The starting design is a nanobody (VHH) that sits against its target, a YcfA-like protein from Prevotellaceae, mainly through the CDR2 loop, with help from CDR3. All structures and binding effects here are inferred by computation, not measured.

Target: MAVNNFIVTFASSNEDKVFFKRTKIMKYSELYRKLKKAGCFLLRHGGRHDIWSNPANGKSAVVPRHGTGEVPQGTLKSIYQELGL

Starting design: EVQLVESGGGLVEAGGSLRLSCVASGLTEPLQAMAWFRQVPGQEREFVSHINLVVDTTYYADSVKGRFTISRDNAKNAMYLQMNELKPDDTAVYYCAATTKTPRNPYSPSGYDFWGQGTQVTVSS

In silico complex, binder last:
Amino acid sequence: MAVNNFIVTFASSNEDKVFFKRTKIMKYSELYRKLKKAGCFLLRHGGRHDIWSNPANGKSAVVPRHGTGEVPQGTLKSIYQELGL
Amino acid sequence: EVQLVESGGGLVEAGGSLRLSCVASGLTEPLQAMAWFRQVPGQEREFVSHINLVVDTTYYADSVKGRFTISRDNAKNAMYLQMNELKPDDTAVYYCAATTKTPRNPYSPSGYDFWGQGTQVTVSS
């Protein structure tokens, strides 16, 4: 379990659903939001990847463009390191 | 006005441990990063460790990697430096530093806008 999942989710008290357990996984949509909050911006689009820039230090990184895709931990660390975050 | 107050310094034997604390107050906007620097008289401030408060990445000087751990407690606006396996060469005044901007160079003192007064760490052999 590489990412914390906190919640056994019951969908609704009107329906008895049983759900089970896990970890929090960062999706690419959340990564993009965190990069913006950290001061980075989308510099340009590529094919299946975008170029993001950190204007504070002049660094950039190639970031996969996957809507609902999950970010592997190694990819996350590499992107942060390449952007100098 | 932002103020940083360090604590937890002291005298410890080589091989021992200390935990430094830095508490921030007077914040009008969120901190983006915090760091520890240290200084021996007659020398420039030396980078020790950095934490990015937006993405939670951490960095360490090679001389402390594996022995020191930086962490934070957002509820208390506090940052900590756990220092293990202390050596006489770790003797210095330790400074807490912080910025509300994305740091241009997190390894340089010029990357930080706010500084504490420092806390002395002395490691005896």

Residues are numbered sequentially along each chain, not by an antibody scheme. In CDR2, Val54 rests against the target's helical Lys37 and Ala38, while Val55 and Thr57 both lie against target Tyr80 and Leu85, the last residue of the chain shown. Binder Thr57 and Tyr59 each hydrogen-bond to the Leu85 backbone, and Tyr59 also leans on that residue. In CDR3, Thr102 hydrogen-bonds to the backbone of target Ala38, and both it and Arg104 touch target Ala56. Each candidate is made from the best design so far, the parent, and compared with it.

With Asn52Gly in CDR2, predicted binding comes out weaker than for the parent. The asparagine only grazes target Leu85, yet with glycine the model finds no reliable pose. So small a contact hardly explains this; perhaps the asparagine helps shape the loop.

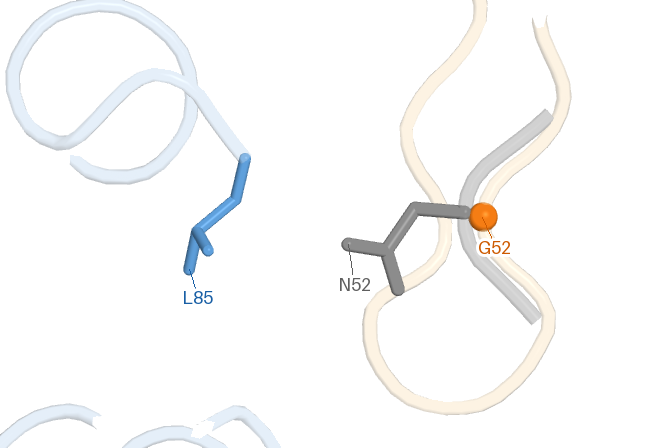
Asn52Gly near target Leu85, with the variant laid onto the earlier pose and, as in all close-ups, the old side chain gray, the new one orange and target residues blue. Each close-up shows one of several predicted models, with close polar atoms joined by dashes; the discussion ignores those that don't recur across predictions.

If we introduce Thr102Asn in CDR3, the model gives tighter binding. Asparagine keeps the hydrogen bond to the backbone of target Ala38 and the contact with Ala56, and adds a contact with Gly39 and a hydrogen bond to target Asn54. Its amide reaches farther than threonine's hydroxyl and can both donate and accept, which plausibly lets it serve two partners. This candidate becomes the parent.

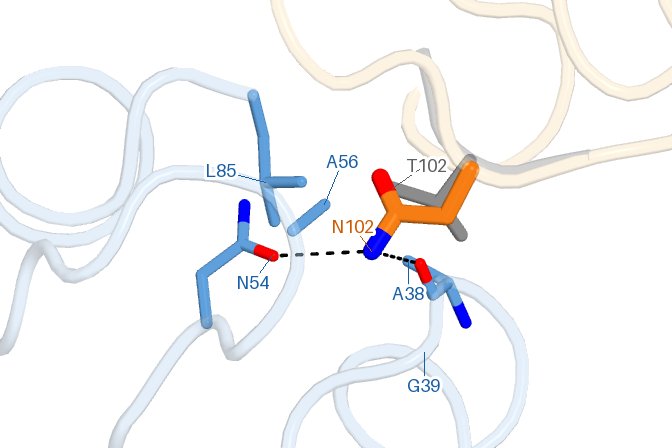
Thr102Asn with target Ala38, Gly39, Asn54, Ala56 and Leu85, the old binder laid onto the new pose.

Per the model, binding after Thr57Pro moves sharply downward. Threonine lies against target Tyr80 and Leu85 and hydrogen-bonds to the Leu85 backbone; with proline, no dependable pose emerges. Proline has neither a hydroxyl nor a backbone NH, and it restricts the chain, so both bonding and the shape of CDR2 may suffer.

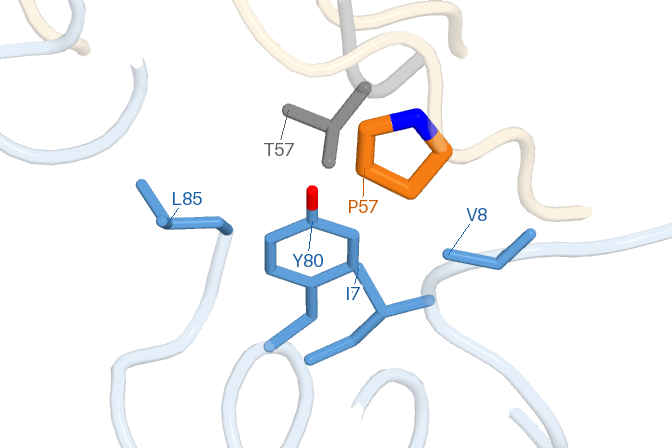
Thr57Pro with target Ile7, Val8, Tyr80 and Leu85.

Pairing Tyr59Phe in CDR2 with Pro103Arg in CDR3 is predicted to leave binding far worse than the parent's. Tyr59 has a hydrogen bond and a packing contact with target Leu85, while Pro103 just brushes target Ala56, and the candidate cannot be placed with confidence. Losing the tyrosine hydroxyl could matter, as could losing proline's rigidity, but this candidate cannot separate the two.

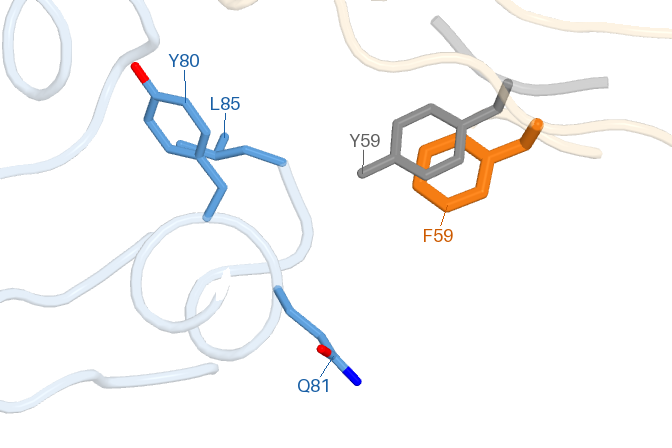
Tyr59Phe with target Tyr80, Gln81 and Leu85.

With Leu53Trp in CDR2 and Asn105Asp in CDR3, computed binding comes out stronger. Neither position holds a consistent contact with the target, before or after. Two hydrogen bonds appear elsewhere: from Gln32 in CDR1 to the backbone of target Lys37, and between the backbone of binder Val54 and target Lys34. The effect therefore seems indirect, perhaps through how the loops settle, and neither substitution can be credited alone. Both are carried forward.

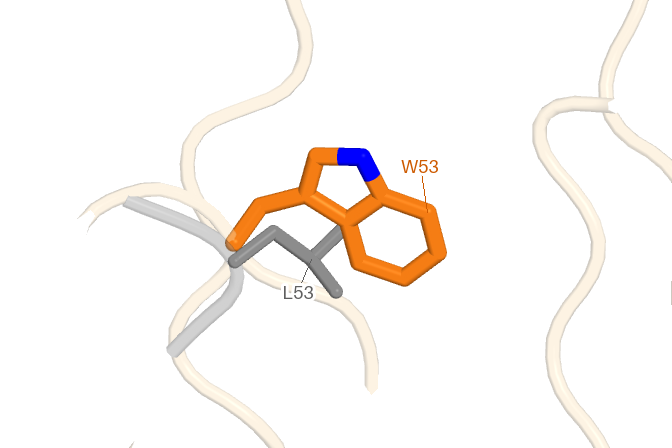
Leu53Trp, with no target residue close enough to be drawn.

Introduce Val55Tyr, and we see much looser predicted binding. Valine fits against target Tyr80 and Leu85. Tyrosine still reaches Tyr80 but exchanges Leu85 for Leu76, and the nanobody adopts a different pose. A small nonpolar side chain seems to suit this spot, where a large ring may not fit without displacing the binder.

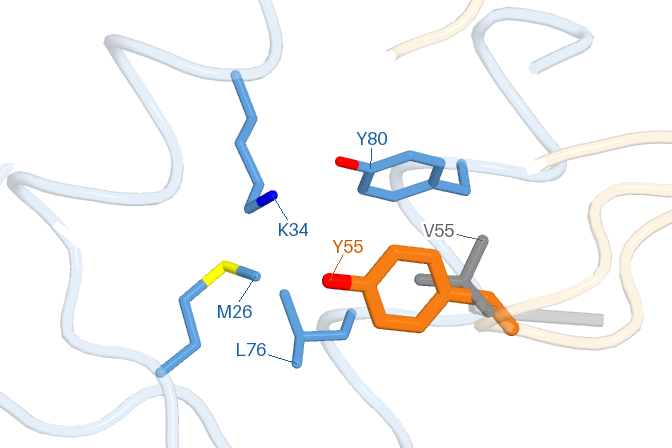
Val55Tyr with target Met26, Lys34, Leu76 and Tyr80, the old binder laid onto the new pose.

After Asn102Ser and Arg104Met, both in CDR3, modelled binding moves downward. Serine retains the hydrogen bond to the backbone of target Ala38 but loses the one to Asn54, along with the contacts at Gly39 and Ala56. Where arginine rested on target Ala56, methionine only skims Ala56 and Asn57. The pose shifts, and binder Gln32 gains a contact with Ala38. Serine's shorter reach is a plausible cause, though the methionine may share responsibility.

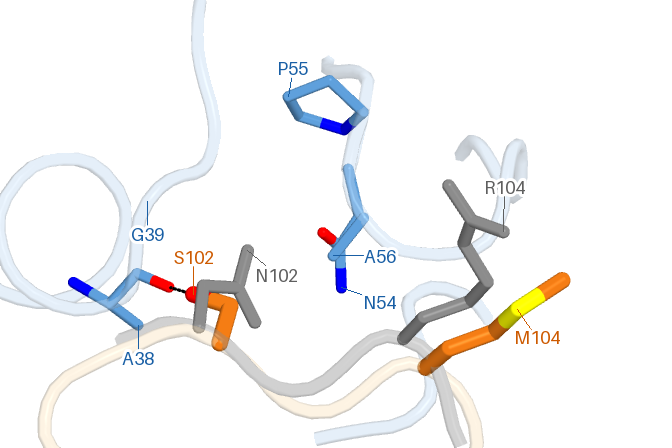
Asn102Ser and Arg104Met with target Ala38, Gly39, Asn54, Pro55 and Ala56.

For Pro106Lys in CDR3, the predicted interaction is better than the parent's. Proline has no lasting target contact, whereas lysine hydrogen-bonds to the backbone of target Gly84. A long, flexible donor is well suited to reaching an exposed carbonyl, and removing proline may also free the loop. The pose adjusts and binder Asn102 gives up its bond to the Ala38 backbone, apparently an affordable exchange. Lys106 joins the parent.

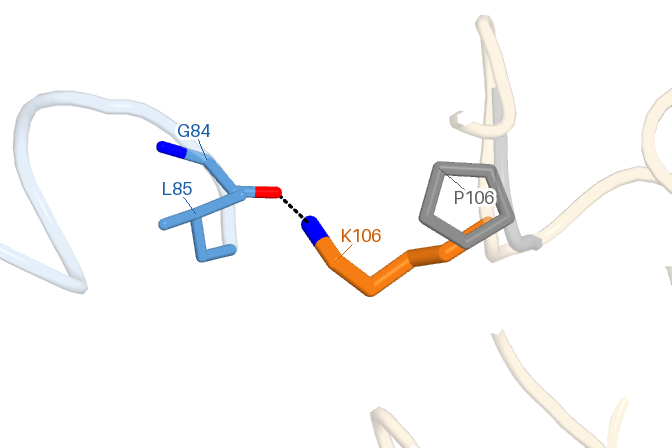
Pro106Lys with target Gly84 and Leu85.

With Gln32Asn in CDR1, binding is predicted to come out weaker. Glutamine hydrogen-bonds to the backbone of target Lys37; asparagine, one methylene shorter, bonds to the backbone of Ala38 instead, and the pose shifts. The amide is the same, so the likely difference is reach: the longer side chain finds a partner while leaving the binder where it is.

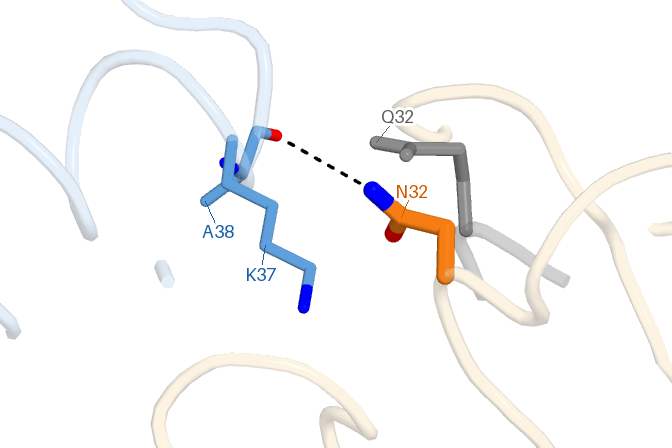
Gln32Asn with target Lys37 and Ala38.

If we introduce Thr58Ala in CDR2, we see tighter modelled binding. Threonine makes no stable contact, but with alanine the binder's backbone hydrogen-bonds to the backbone of target Phe19. As the pose shifts, binder Thr57 gains target Val18 and Phe20, and Tyr59 gains Lys17, while Arg104 leaves target Ala56. The smaller side chain probably lets the two main chains approach, so that CDR2 engages the target loop from Asp16 to Phe20. This candidate is the new parent.

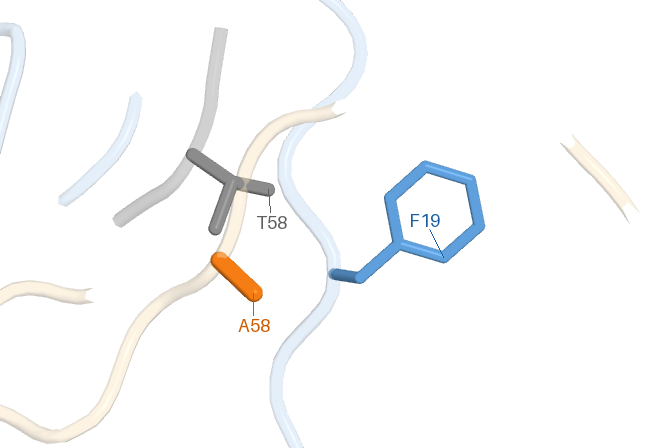
Thr58Ala with target Phe19.

Per the model, Thr57Glu moves binding downward. In this parent, threonine touches target Val18, Phe20, Tyr80 and Leu85 and hydrogen-bonds to the Leu85 backbone. Glutamate keeps only Tyr80 and forms a salt bridge with target Lys77. Also lost are the backbone bonds from binder Val54 to Lys34 and from Ala58 to Phe19, and the contact of Tyr59 with target Asp16. A long, charged side chain seems ill suited to this largely nonpolar niche, even when it finds an opposite charge.

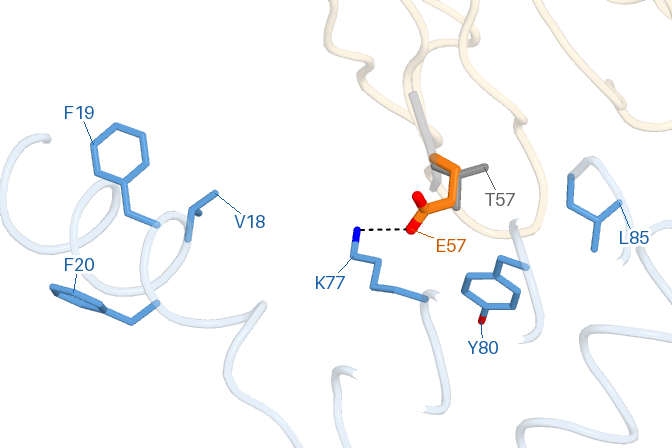
Thr57Glu with target Val18, Phe19, Phe20, Lys77, Tyr80 and Leu85.

For Tyr59Phe on its own, predicted binding is worse than the parent's. Tyrosine lies along target Asp16, Lys17, Val18 and Leu85 and hydrogen-bonds to the Leu85 backbone. Phenylalanine retains only the packing against Leu85. The pose shifts, binder Thr57 loses Val18 and Phe20, and Ala58 loses its bond to Phe19. Since only a hydroxyl has been removed, we can infer that it helps hold this stretch of CDR2 in position.

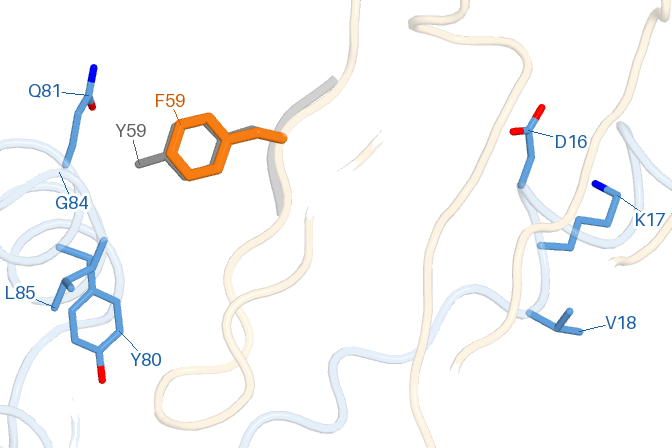
Tyr59Phe with target Asp16, Lys17, Val18, Tyr80, Gln81, Gly84 and Leu85.

With Val55Thr, computed binding comes out far weaker. Threonine has nearly valine's shape and touches the same target residues, Tyr80 and Leu85. However, binder Val54 loses its bond to Lys34 and Thr57 loses Val18 and Phe20, although Arg104 regains target Ala56. Placing a hydroxyl against nonpolar groups probably costs hydration without adequate return. Taken with the tyrosine result, this suggests that both size and nonpolar character matter here.

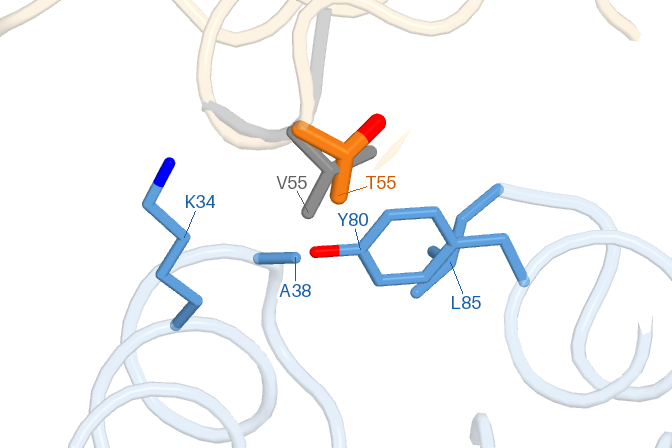
Val55Thr with target Lys34, Ala38, Tyr80 and Leu85.

Introduce Thr57Gly, and the prediction is much looser binding. Of threonine's packing and hydrogen bonding, only a faint touch on target Leu85 remains. Binder Ala58 also loses its bond to Phe19, and Tyr59 comes away from Asp16 and Lys17. Proline, glutamate and glycine all fall short at this position, plausibly because none combines compact bulk with a hydroxyl.

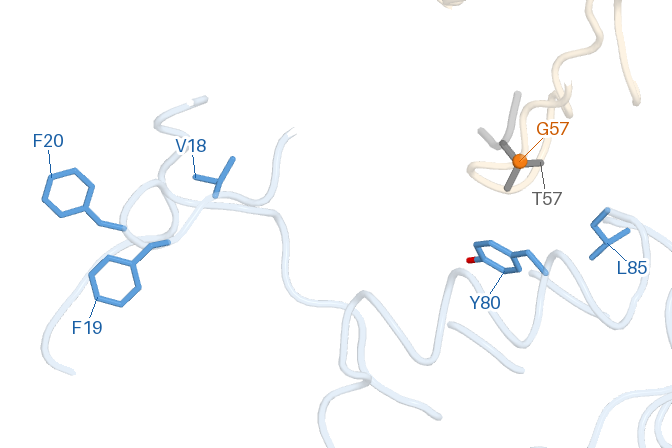
Thr57Gly with target Val18, Phe19, Phe20, Tyr80 and Leu85.

After Asn52Ile, modelled binding moves steeply downward. The asparagine still has only marginal contact with target Leu85, and isoleucine, like glycine before it, yields no trustworthy pose. The target contacts do not account for this. With both a smaller and a more hydrophobic replacement faring worse, a structural role for asparagine within the binder is a reasonable guess.

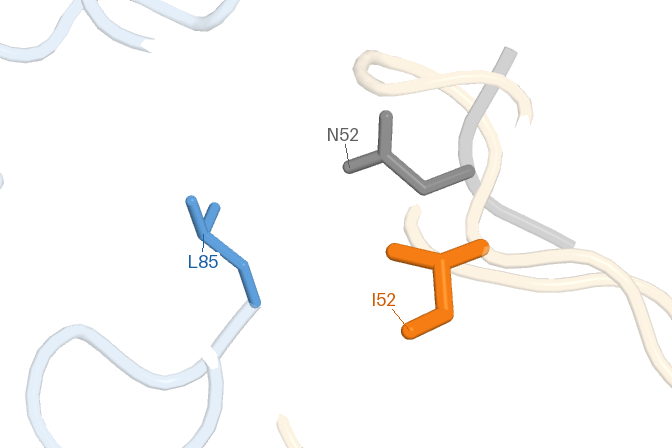
Asn52Ile with target Leu85.

Combining Pro103Met and Tyr107Ser in CDR3 gives a predicted interaction far worse than the parent's. Methionine brushes target Ala56, as proline did, and also Asn57. Tyr107 rests on target Asp16 and hydrogen-bonds to it, while serine keeps no regular contact. The pose shifts, and binder Thr57 and Ala58 lose their hold on target Val18, Phe19 and Phe20. Serine looks too short to reach the aspartate, but losing the proline may contribute too.

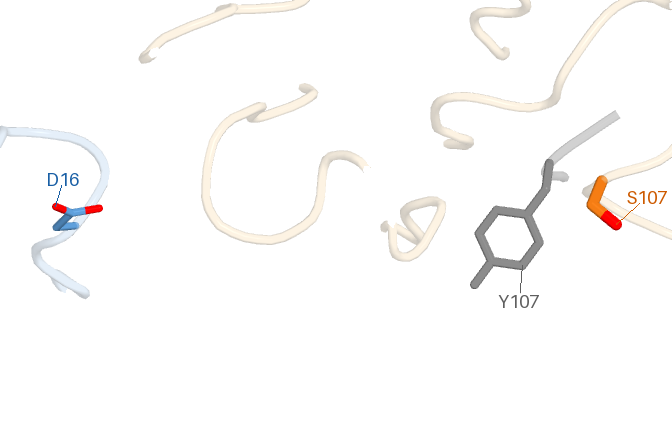
Tyr107Ser with target Asp16.

With Val54Trp, binding comes out weaker in the prediction. Tryptophan preserves the backbone bond to target Lys34 and the packing on Lys37 and Ala38, but the pose shifts. Binder Val55 gains Lys34, and binder Lys65 forms a salt bridge with target Asp16. Against that, binder Asp62 comes near the same negative charge, Tyr107 loses its hydrogen bond to Asp16, and Asn102 loses target Gly39. The large ring finds no new partner of its own and appears to disturb the fit elsewhere.

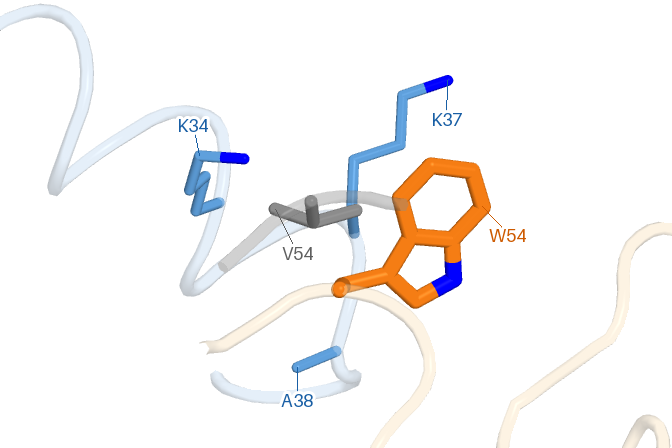
Val54Trp with target Lys34, Lys37 and Ala38.

If we introduce Asp56Asn in CDR2, the model gives looser binding. Aspartate only grazes target Phe19 and Phe20. Asparagine instead lies against target Ala11 and hydrogen-bonds to its backbone, including through its own main chain. In the shifted pose, binder Ile51 also meets Ala11, Thr57 trades Val18 and Phe20 for Val8 and Phe10, and Ala58 loses its bond to Phe19. CDR2 thus pairs with a different target segment, apparently less favorably, though the contacts do not show why removing the charge has this effect.

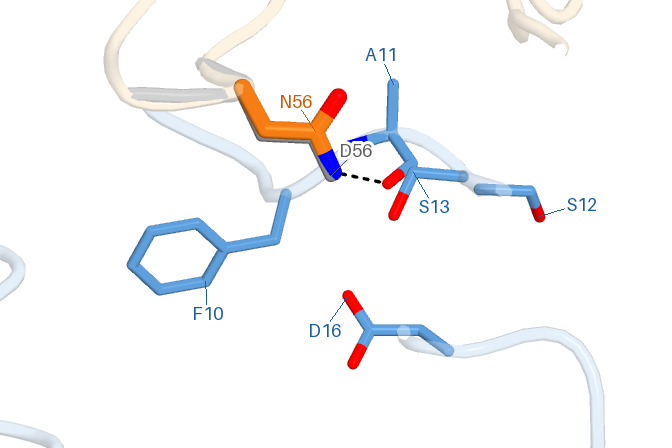
Asp56Asn with target Phe10, Ala11, Ser12, Ser13 and Asp16, the old binder laid onto the new pose.

The best design overall is the parent established by Thr58Ala, which also carries Leu53Trp, Thr102Asn, Asn105Asp and Pro106Lys. It is predicted to bind far better than the starting design, and its interface is modelled with confidence.

Final design: EVQLVESGGGLVEAGGSLRLSCVASGLTEPLQAMAWFRQVPGQEREFVSHINWVVDTAYYADSVKGRFTISRDNAKNAMYLQMNELKPDDTAVYYCAATTKNPRDKYSPSGYDFWGQGTQVTVSS

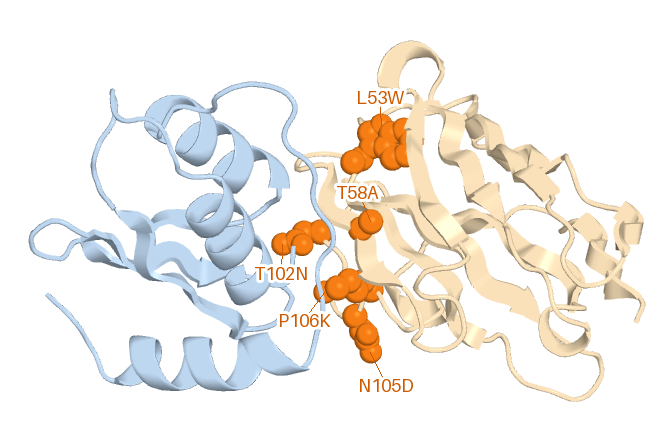
The whole final complex, with the target pale blue, the binder pale orange and the side chains that differ from the start as orange spheres.

For this target, the predictions favor an interface centered on CDR2, fitted against target Tyr80, Leu85 and the loop from Asp16 to Phe20. Binder positions 54 and 55 do best with compact nonpolar valines, the first on the helix bearing target Lys37 and Ala38, the second on Tyr80 and Leu85. Thr57 and Tyr59 each combine packing with a hydrogen bond to the Leu85 backbone. Between them, a small alanine at 58 permits backbone pairing with target Phe19, which the framework's Tyr60 also touches.

Around this center, the predictions favor polar side chains with enough reach: Gln32 to the backbone of target Lys37, Asn102 to target Asn54, Lys106 to the Gly84 backbone and, less certainly, Tyr107 to Asp16. Trp53 and Asp105 are supported only as a pair. The models argue against large rings at binder positions 54 and 55, a hydroxyl at 55, proline, glycine or glutamate at 57, and removing the hydroxyl at 59. They also favor keeping the binder's Asn52 and Asp56, although these hardly touch the target. New contacts, even a salt bridge, bring no predicted gain in the candidates where CDR2 loses its hold on target Val18, Phe19 and Phe20.